User: What is the starting design, and how does it sit on its target?

Expert: It is a nanobody against a PqqD family protein, possibly a single domain of it, from a Candidatus Helarchaeota archaeon. All structures and binding effects here are computed, and none is an experimental measurement.

Target: MAKLKLSEDVEIEEKEEYISRELGAVLVNYQTTKFYETNDTGTFIIKLIQGSKTTDEIVEAICAEYEVDEATAQEDFDEFIGKLQQYELIEG

Starting nanobody: QVQLQESGGGLVQAGGSLRLSCAASGRTSSINAMGWFRKAPGKEREFVAAILLIIDRTYYADSVKGRFAFSRDNAKNTVYLQMNSLKPEDTAVYYCVALTAGDGDLQDENDYDYWGQGTQVTVSS

Folding the sequences together gives this model.
């Protein structure tokens, strides 16, 4: 099972409630200055990555948390990881 | 949708200081980052500094780190660039920039949606 890891110089800042109407986070690589703002679903995924969950475990967690089928969860997960890869925010 | 107005440029002796201001107006709630680029004669535009507003985190080009300081006044939708220990090499037109996308590269000029008209900074020896 593959495990994902955030890139070495990445900071994560969850948005504070008083400055955001939605829960979410911003990831920024402070060496490359590339950044990506995500919503609550993306924040959920990132916390699982930080908890060293495998990709299969993350997809299962998405299905359980959001009550969506595996195909939908897999597609959304792959799209999200693709964005993080594009901005050098994740290793792999 | 967003307008940026720079001020504070001028002529200063080497070793001196200037403070640039950039006031944002219009749909300012959509702005995720603000920053500064500069254009010197014969050179490409280059990144100077930016703040990622959502997380209040500032980034600087290596050439200005330690000499320039970025700050903001949220009540006025204004950002500032305090430029200390100025060198003749800092002579340029300085552009305020704003980025509205939720992702990007703060050092990539092509990721910024809005540009001010520029303010001239001239550092004499």
């Amino acid at each position: 099972m593959a495990k994902l890891k955030l890139s070495e110089d990445v900071e994560i800042e969850e948005k504070e409630e008083y400055i955001s109407r939605e829960l979410g986070a911003v990831l920024v690589n402070y060496q490359t200055t590339k950044f990506y703002e995500t919503n609550d679903t993306g924040t959920f995924i990132i916390k699982l990555i930080q908890g060293s969950k495998t990709t299969d475990e993350i997809v299962e967690a998405i299905c359980a948390e959001y009550e969506v089928d595996e195909a939908t969860a897999q597609e959304d997960f792959d799209e999200f990881i693709g964005k993080l890869q594009q901005y050098e925010l994740i290793e792999g | 949708q967003v307008q940026l107005q720079e001020s504070g440029g001028g002529l200063v002796q080497a070793g001196g200081s200037l403070r640039l201001s950039c006031a944002a107006s219009g749909r300012t709630s959509s702005i995720n980052a603000m920053g500064w680029f500069r254009k010197a004669p014969g050179k490409e535009r280059e990144f100077v500094a930016a703040i990622l507003l959502i997380i209040d985190r500032t980034y600087y080009a290596d050439s200005v780190k330690g000499r320039f300081a970025f700050s903001r006044d949220n009540a006025k939708n204004t950002v500032y660039l305090q430029m200390n220990s100025l060198k003749p090499e800092d002579t340029a037109v300085y552009y305020c920039v704003a980025l509205t996308a939720g992702d990007g590269d703060l050092q990539d000029e092509n990721d910024y949606d809005y540009w001010g008209q520029g303010t001239q900074v001239t550092v004499s020896s």

Numbering runs sequentially along each chain, not by an antibody scheme. The binder's CDR3 lies along the target strand from Thr33 to Glu37, pairing with it through backbone hydrogen bonds, and reaches Tyr87 on a target helix. CDR2 covers the target's Val26, Val28 and Phe35, with polar and charged residues around the rim.

User: In CDR3, Asp103 lies against the target's Tyr36 and hydrogen-bonds to Tyr87, while Asp105 hydrogen-bonds to Thr33 and rests on Lys34. What does Asp103Glu/Asp105Asn do?

Expert: The pair is expected to enhance affinity and is carried forward. Those contacts persist, and Glu103 adds a salt bridge to the target's Lys83. Its longer reach may explain the gain, but Asn105 also removes a charge, so neither edit can take the credit alone.

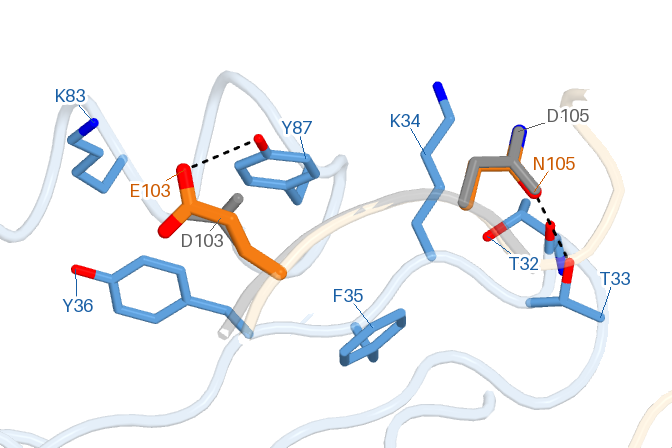
Asp103Glu/Asp105Asn near Thr33, Lys34, Tyr36, Lys83 and Tyr87, with old side chains in gray, new ones in orange and target residues in blue. Throughout, dashed lines are the polar contacts of just the one model drawn; some don't hold up in repeat predictions, and the text doesn't count them.

User: Gly104 in CDR3 pairs its backbone with the target's Phe35. What about Gly104Asp?

Expert: Predicted binding is far weaker than for the best design so far. The mutant cannot be placed reliably on the target, so its contacts are unknown. Possibly a charged side chain does not fit where the backbones meet.

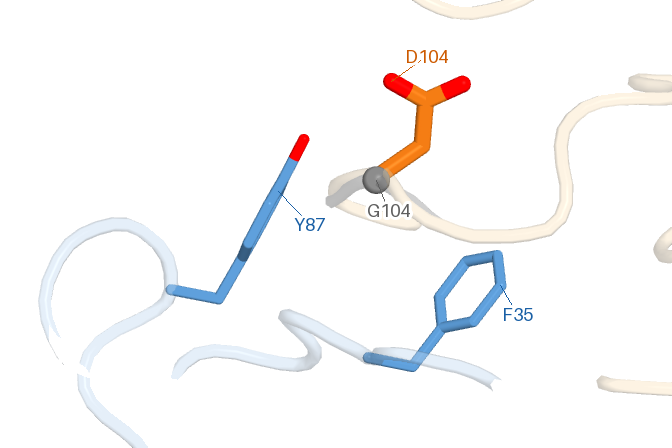
Gly104Asp with the target's Phe35 and Tyr87.

User: Gln107, further along CDR3, touches the target's Thr33 and hydrogen-bonds to it through both backbone and side chain. And Gln107Lys?

Expert: It is predicted to be neutral, so Gln107 stays. Lysine keeps the backbone bond and the packing but loses the side-chain bond, which suggests that bond contributes little.

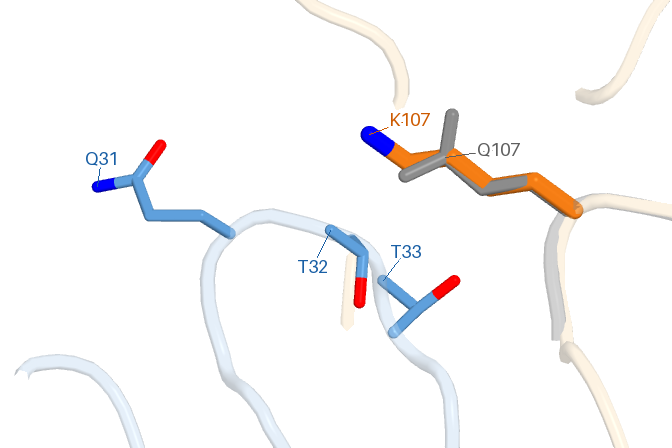
Gln107Lys with the target's Gln31, Thr32 and Thr33.

User: Leu106 in CDR3 pairs its backbone with the target's Thr33 and nestles against Thr33 and Phe35. How does Leu106Ser fare?

Expert: This edit is expected to reduce affinity sharply. No dependable bound arrangement emerges. Small, polar serine probably cannot replace leucine's hydrophobic contact with the aromatic ring.

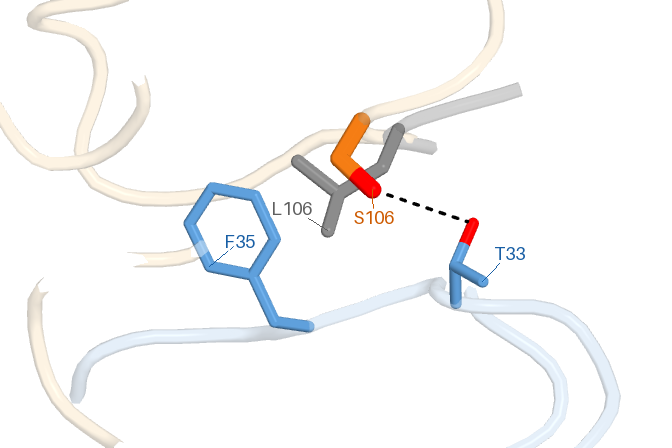
Leu106Ser with the target's Thr33 and Phe35.

User: Gly102 in CDR3 meets the target only through a backbone hydrogen bond with Glu37. What happens with Gly102Arg?

Expert: Predicted binding is stronger, and the mutant becomes the best design so far. Arg102 keeps the backbone bond, lies along Glu37 and forms salt bridges with the target's Glu22 and Glu37. Engaging this acidic patch seems to outweigh the like charge of the target's nearby Lys15.

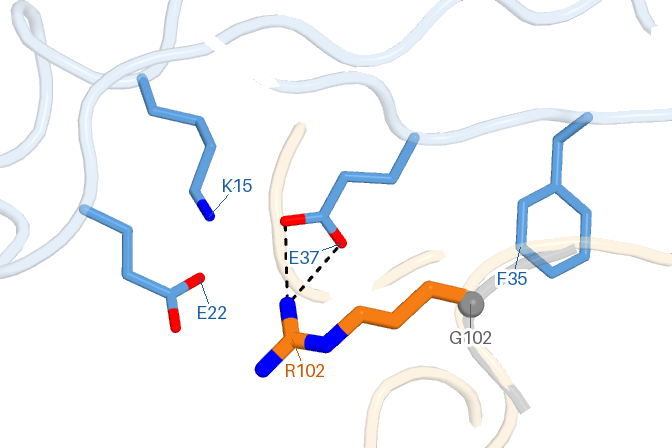
Gly102Arg with the target's Lys15, Glu22 and Glu37.

User: Back at Leu106, against the target's Thr33 and Phe35, what does Leu106Val do?

Expert: It is predicted to be deleterious. Valine retains the local contacts, but the binder's Gln107 loses its backbone bond to Thr33, and its Tyr59 leaves the target's Tyr30. The shorter, branched side chain may shift how the binder sits.

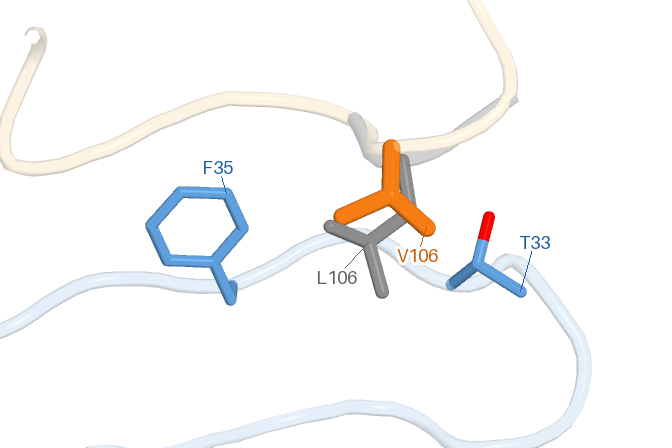
Leu106Val with the target's Thr33 and Phe35.

User: Asn105 hydrogen-bonds to the target's Thr33 and rests on Lys34. What about Asn105Leu?

Expert: Predicted binding is much weaker. Leucine touches both residues but cannot make the side-chain hydrogen bond, so this spot probably needs a polar group.

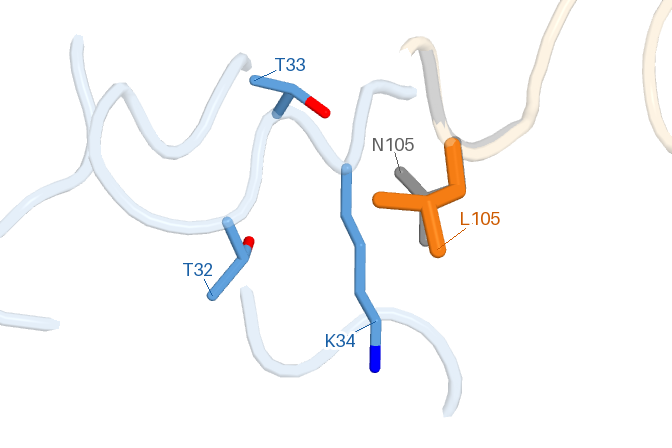
Asn105Leu with the target's Thr32, Thr33 and Lys34.

User: Arg102 forms salt bridges with the target's Glu22 and Glu37, close to Lys15. How does Arg102His compare?

Expert: Affinity is expected to be about the same, and Arg102 is kept. Histidine gives up the salt bridges and the proximity of like charges, while retaining the backbone bond and packing and adding a side-chain hydrogen bond to Glu37. Engaging Glu37 may therefore matter more than carrying a full charge.

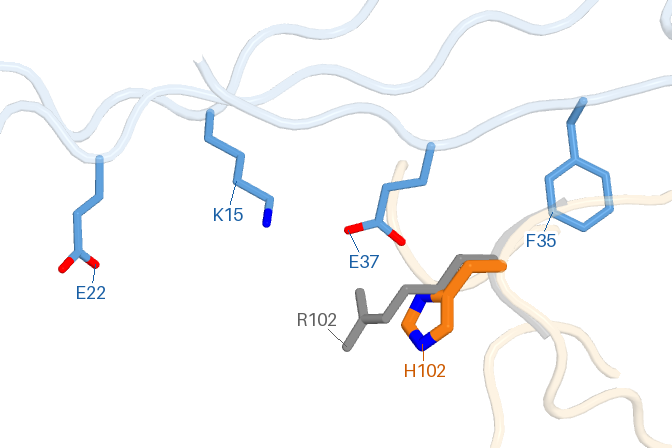
Arg102His with the target's Lys15, Glu22 and Glu37.

User: And Leu106Pro, where leucine pairs with the target's Thr33 backbone and contacts Phe35?

Expert: It is expected to reduce affinity. Proline still touches both residues, but it has no amide hydrogen, and the backbone pairing disappears. The binder also loses Gln107's backbone bond to Thr33, Glu103's bond to Tyr87 and Tyr59's contact with Tyr30. A new contact from its Ile54 to Phe35 apparently does not compensate.

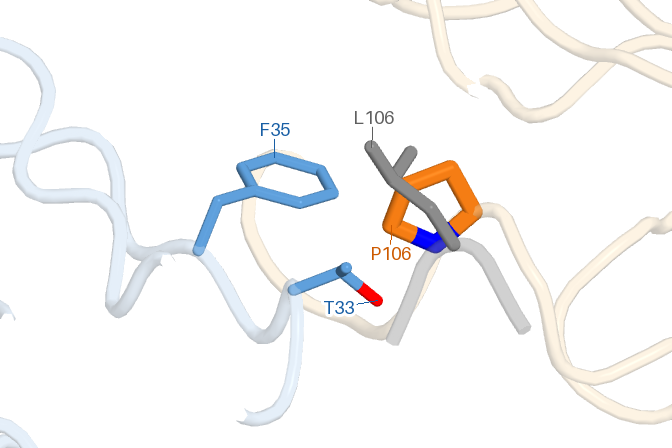
Leu106Pro with the target's Thr33 and Phe35.

User: Arg57 in CDR2 starts with a salt bridge to the target's Glu11, and Leu99 in CDR3 touches Phe35. What does Arg57Leu/Leu99Trp do?

Expert: The combination is predicted to be strongly deleterious. Leu57 trades the salt bridge for contact with the target's Val28 and Tyr30, and Trp99 stays on Phe35. The binder's Leu106 no longer packs against Thr33, and Gln107 loses its backbone bond there. The lost charge, the bulky tryptophan or both could be responsible.

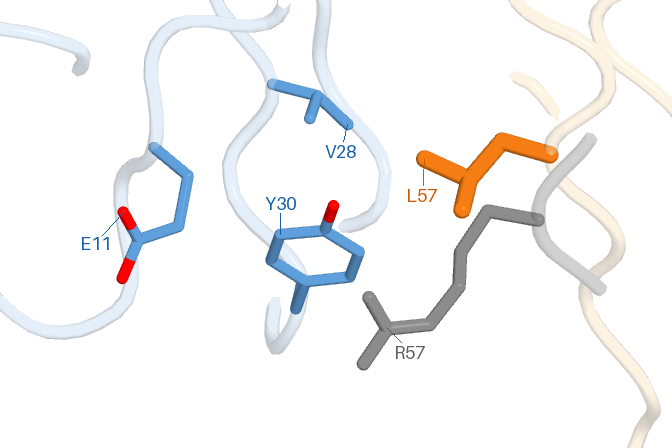
Arg57Leu with the target's Glu11, Val28 and Tyr30.

User: What about Gly104Ser, at the backbone pairing with the target's Phe35?

Expert: Predicted binding is weaker. Serine keeps the pairing and touches Phe35, but the neighboring binder residue Glu103 loses its salt bridge to Lys83 and its hydrogen bond to Tyr87. Even a small side chain seems to nudge the loop out of place.

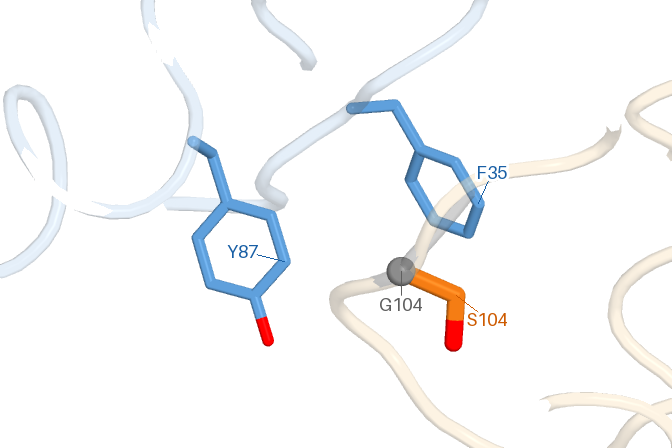
Gly104Ser with the target's Phe35 and Tyr87.

User: And Gly104Leu, at that same pairing with Phe35?

Expert: It is expected to reduce affinity greatly, and the binder's placement becomes uncertain. Since charged, polar and hydrophobic replacements all do worse, the larger ones most, lack of room is the likely cause.

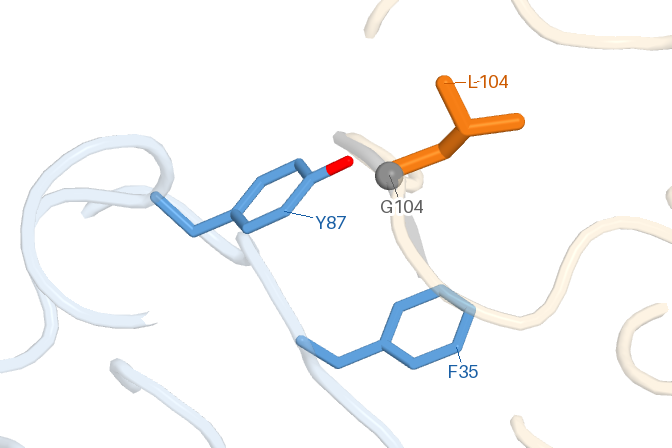
Gly104Leu with the target's Phe35 and Tyr87.

User: How does Leu106Phe fare in leucine's place against the target's Thr33 and Phe35?

Expert: The edit is predicted to be deleterious. Phenylalanine keeps the packing and backbone pairing, but the binder's Gln107 again loses its backbone bond to Thr33. The site appears to select for leucine's shape as well as its hydrophobicity.

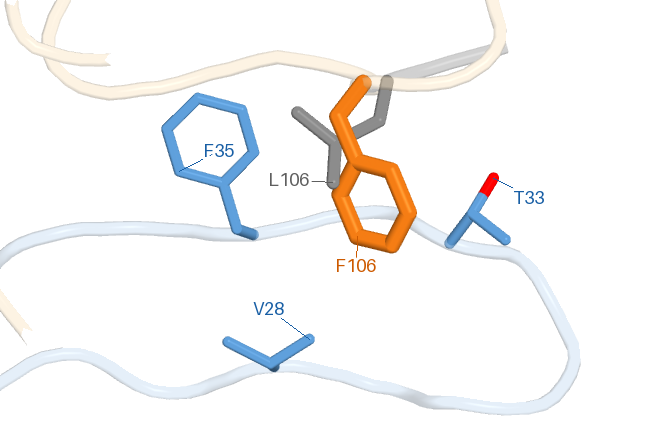
Leu106Phe with the target's Val28, Thr33 and Phe35.

User: What does Asn105Ser do, given asparagine's bond to the target's Thr33 and contact with Lys34?

Expert: It is predicted to be neutral, so Asn105 remains. Serine preserves both interactions and bonds to the backbone of the target's Thr32, while the binder's Gln107 bonds to the backbone of Gln31. These extra bonds bring no evident gain, but the result fits a need for a small polar side chain.

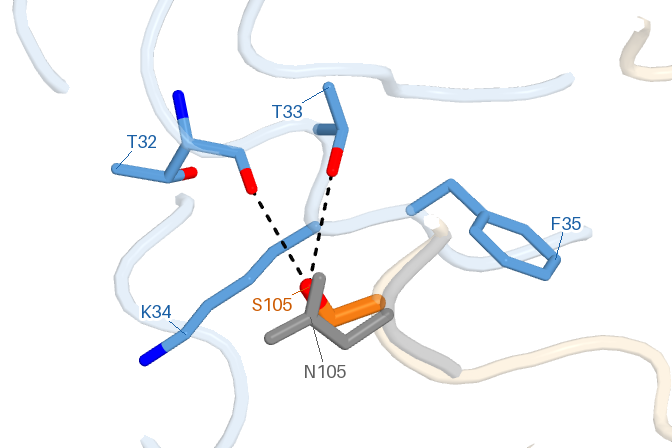
Asn105Ser with the target's Thr32, Thr33 and Lys34.

User: Ile54 in CDR2 rests on the target's Val26. What happens with Ile54Ser?

Expert: It is expected to enhance affinity and joins the best design so far. Ser54 gives up Val26 and hydrogen-bonds to the target's Glu37. The binder's Asn32 in CDR1 now bonds to Glu37 too, and Gln107 bonds to the target's Gln31 backbone. A small hydroxyl side chain plausibly suits this acidic edge better than a hydrophobic one.

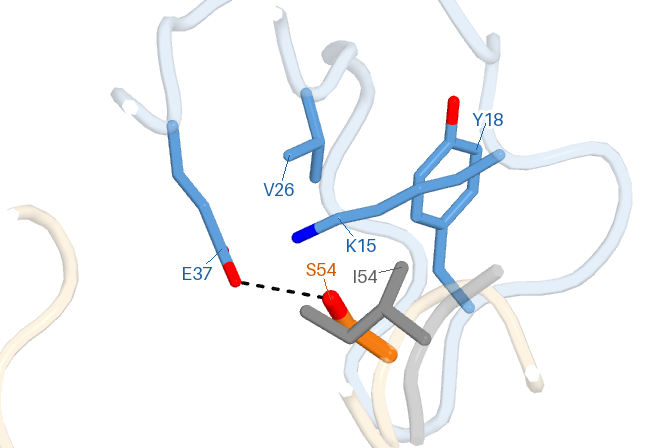
Ile54Ser with the target's Lys15, Tyr18, Val26 and Glu37.

User: Thr58 in CDR2 has no persistent contact with the target. What about Thr58Val?

Expert: Predicted binding is essentially unchanged, and Thr58 stays. Valine makes no lasting contact either, which probably explains the indifference.

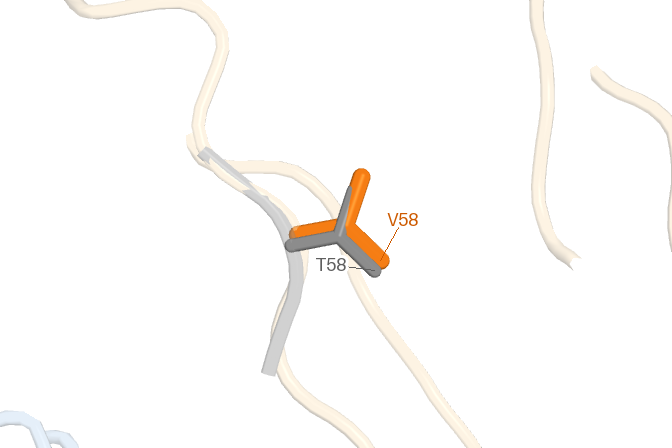
Thr58Val, with no target residue near enough to be drawn.

User: Which design comes out best overall?

Expert: The one carrying Ile54Ser/Gly102Arg/Asp103Glu/Asp105Asn. Its predicted binding is far stronger than the starting design's, though the modelled interface is only moderately certain.

Final nanobody: QVQLQESGGGLVQAGGSLRLSCAASGRTSSINAMGWFRKAPGKEREFVAAILLSIDRTYYADSVKGRFAFSRDNAKNTVYLQMNSLKPEDTAVYYCVALTAREGNLQDENDYDYWGQGTQVTVSS

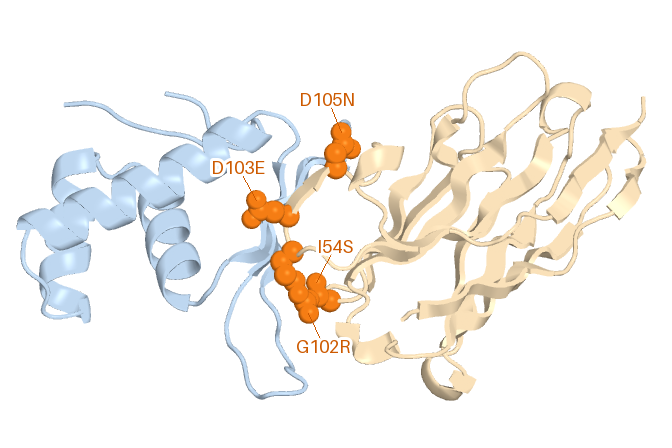
The final complex, with the target in pale blue, the binder in pale orange and side chains that differ from the start as orange spheres.

User: What does this target want from a binder?

Expert: The predictions favor a CDR3 that pairs with the target's Thr33, Phe35 and Glu37 backbone through binder positions 106, 104 and 102. They prefer glycine at 104, leucine at 106, and a small polar residue such as asparagine or serine at 105. Glutamate at 103, tested only alongside Asn105, reaches the target's Lys83 and Tyr87.

The target's Glu37 favors polar partners: arginine or histidine at binder position 102, and serine at 54. The binder's Leu52, Ile55, Tyr59 and Leu99 cover the patch around Val26, Val28 and Phe35, though none is tested alone, and Arg57 pairs with the target's Glu13 in the final model. Positions 58 and 107 tolerate the replacements tried.

The predictions argue against adding a side chain at 104, replacing leucine at 106, putting a hydrophobic residue such as leucine at 105, or combining Arg57Leu with Leu99Trp.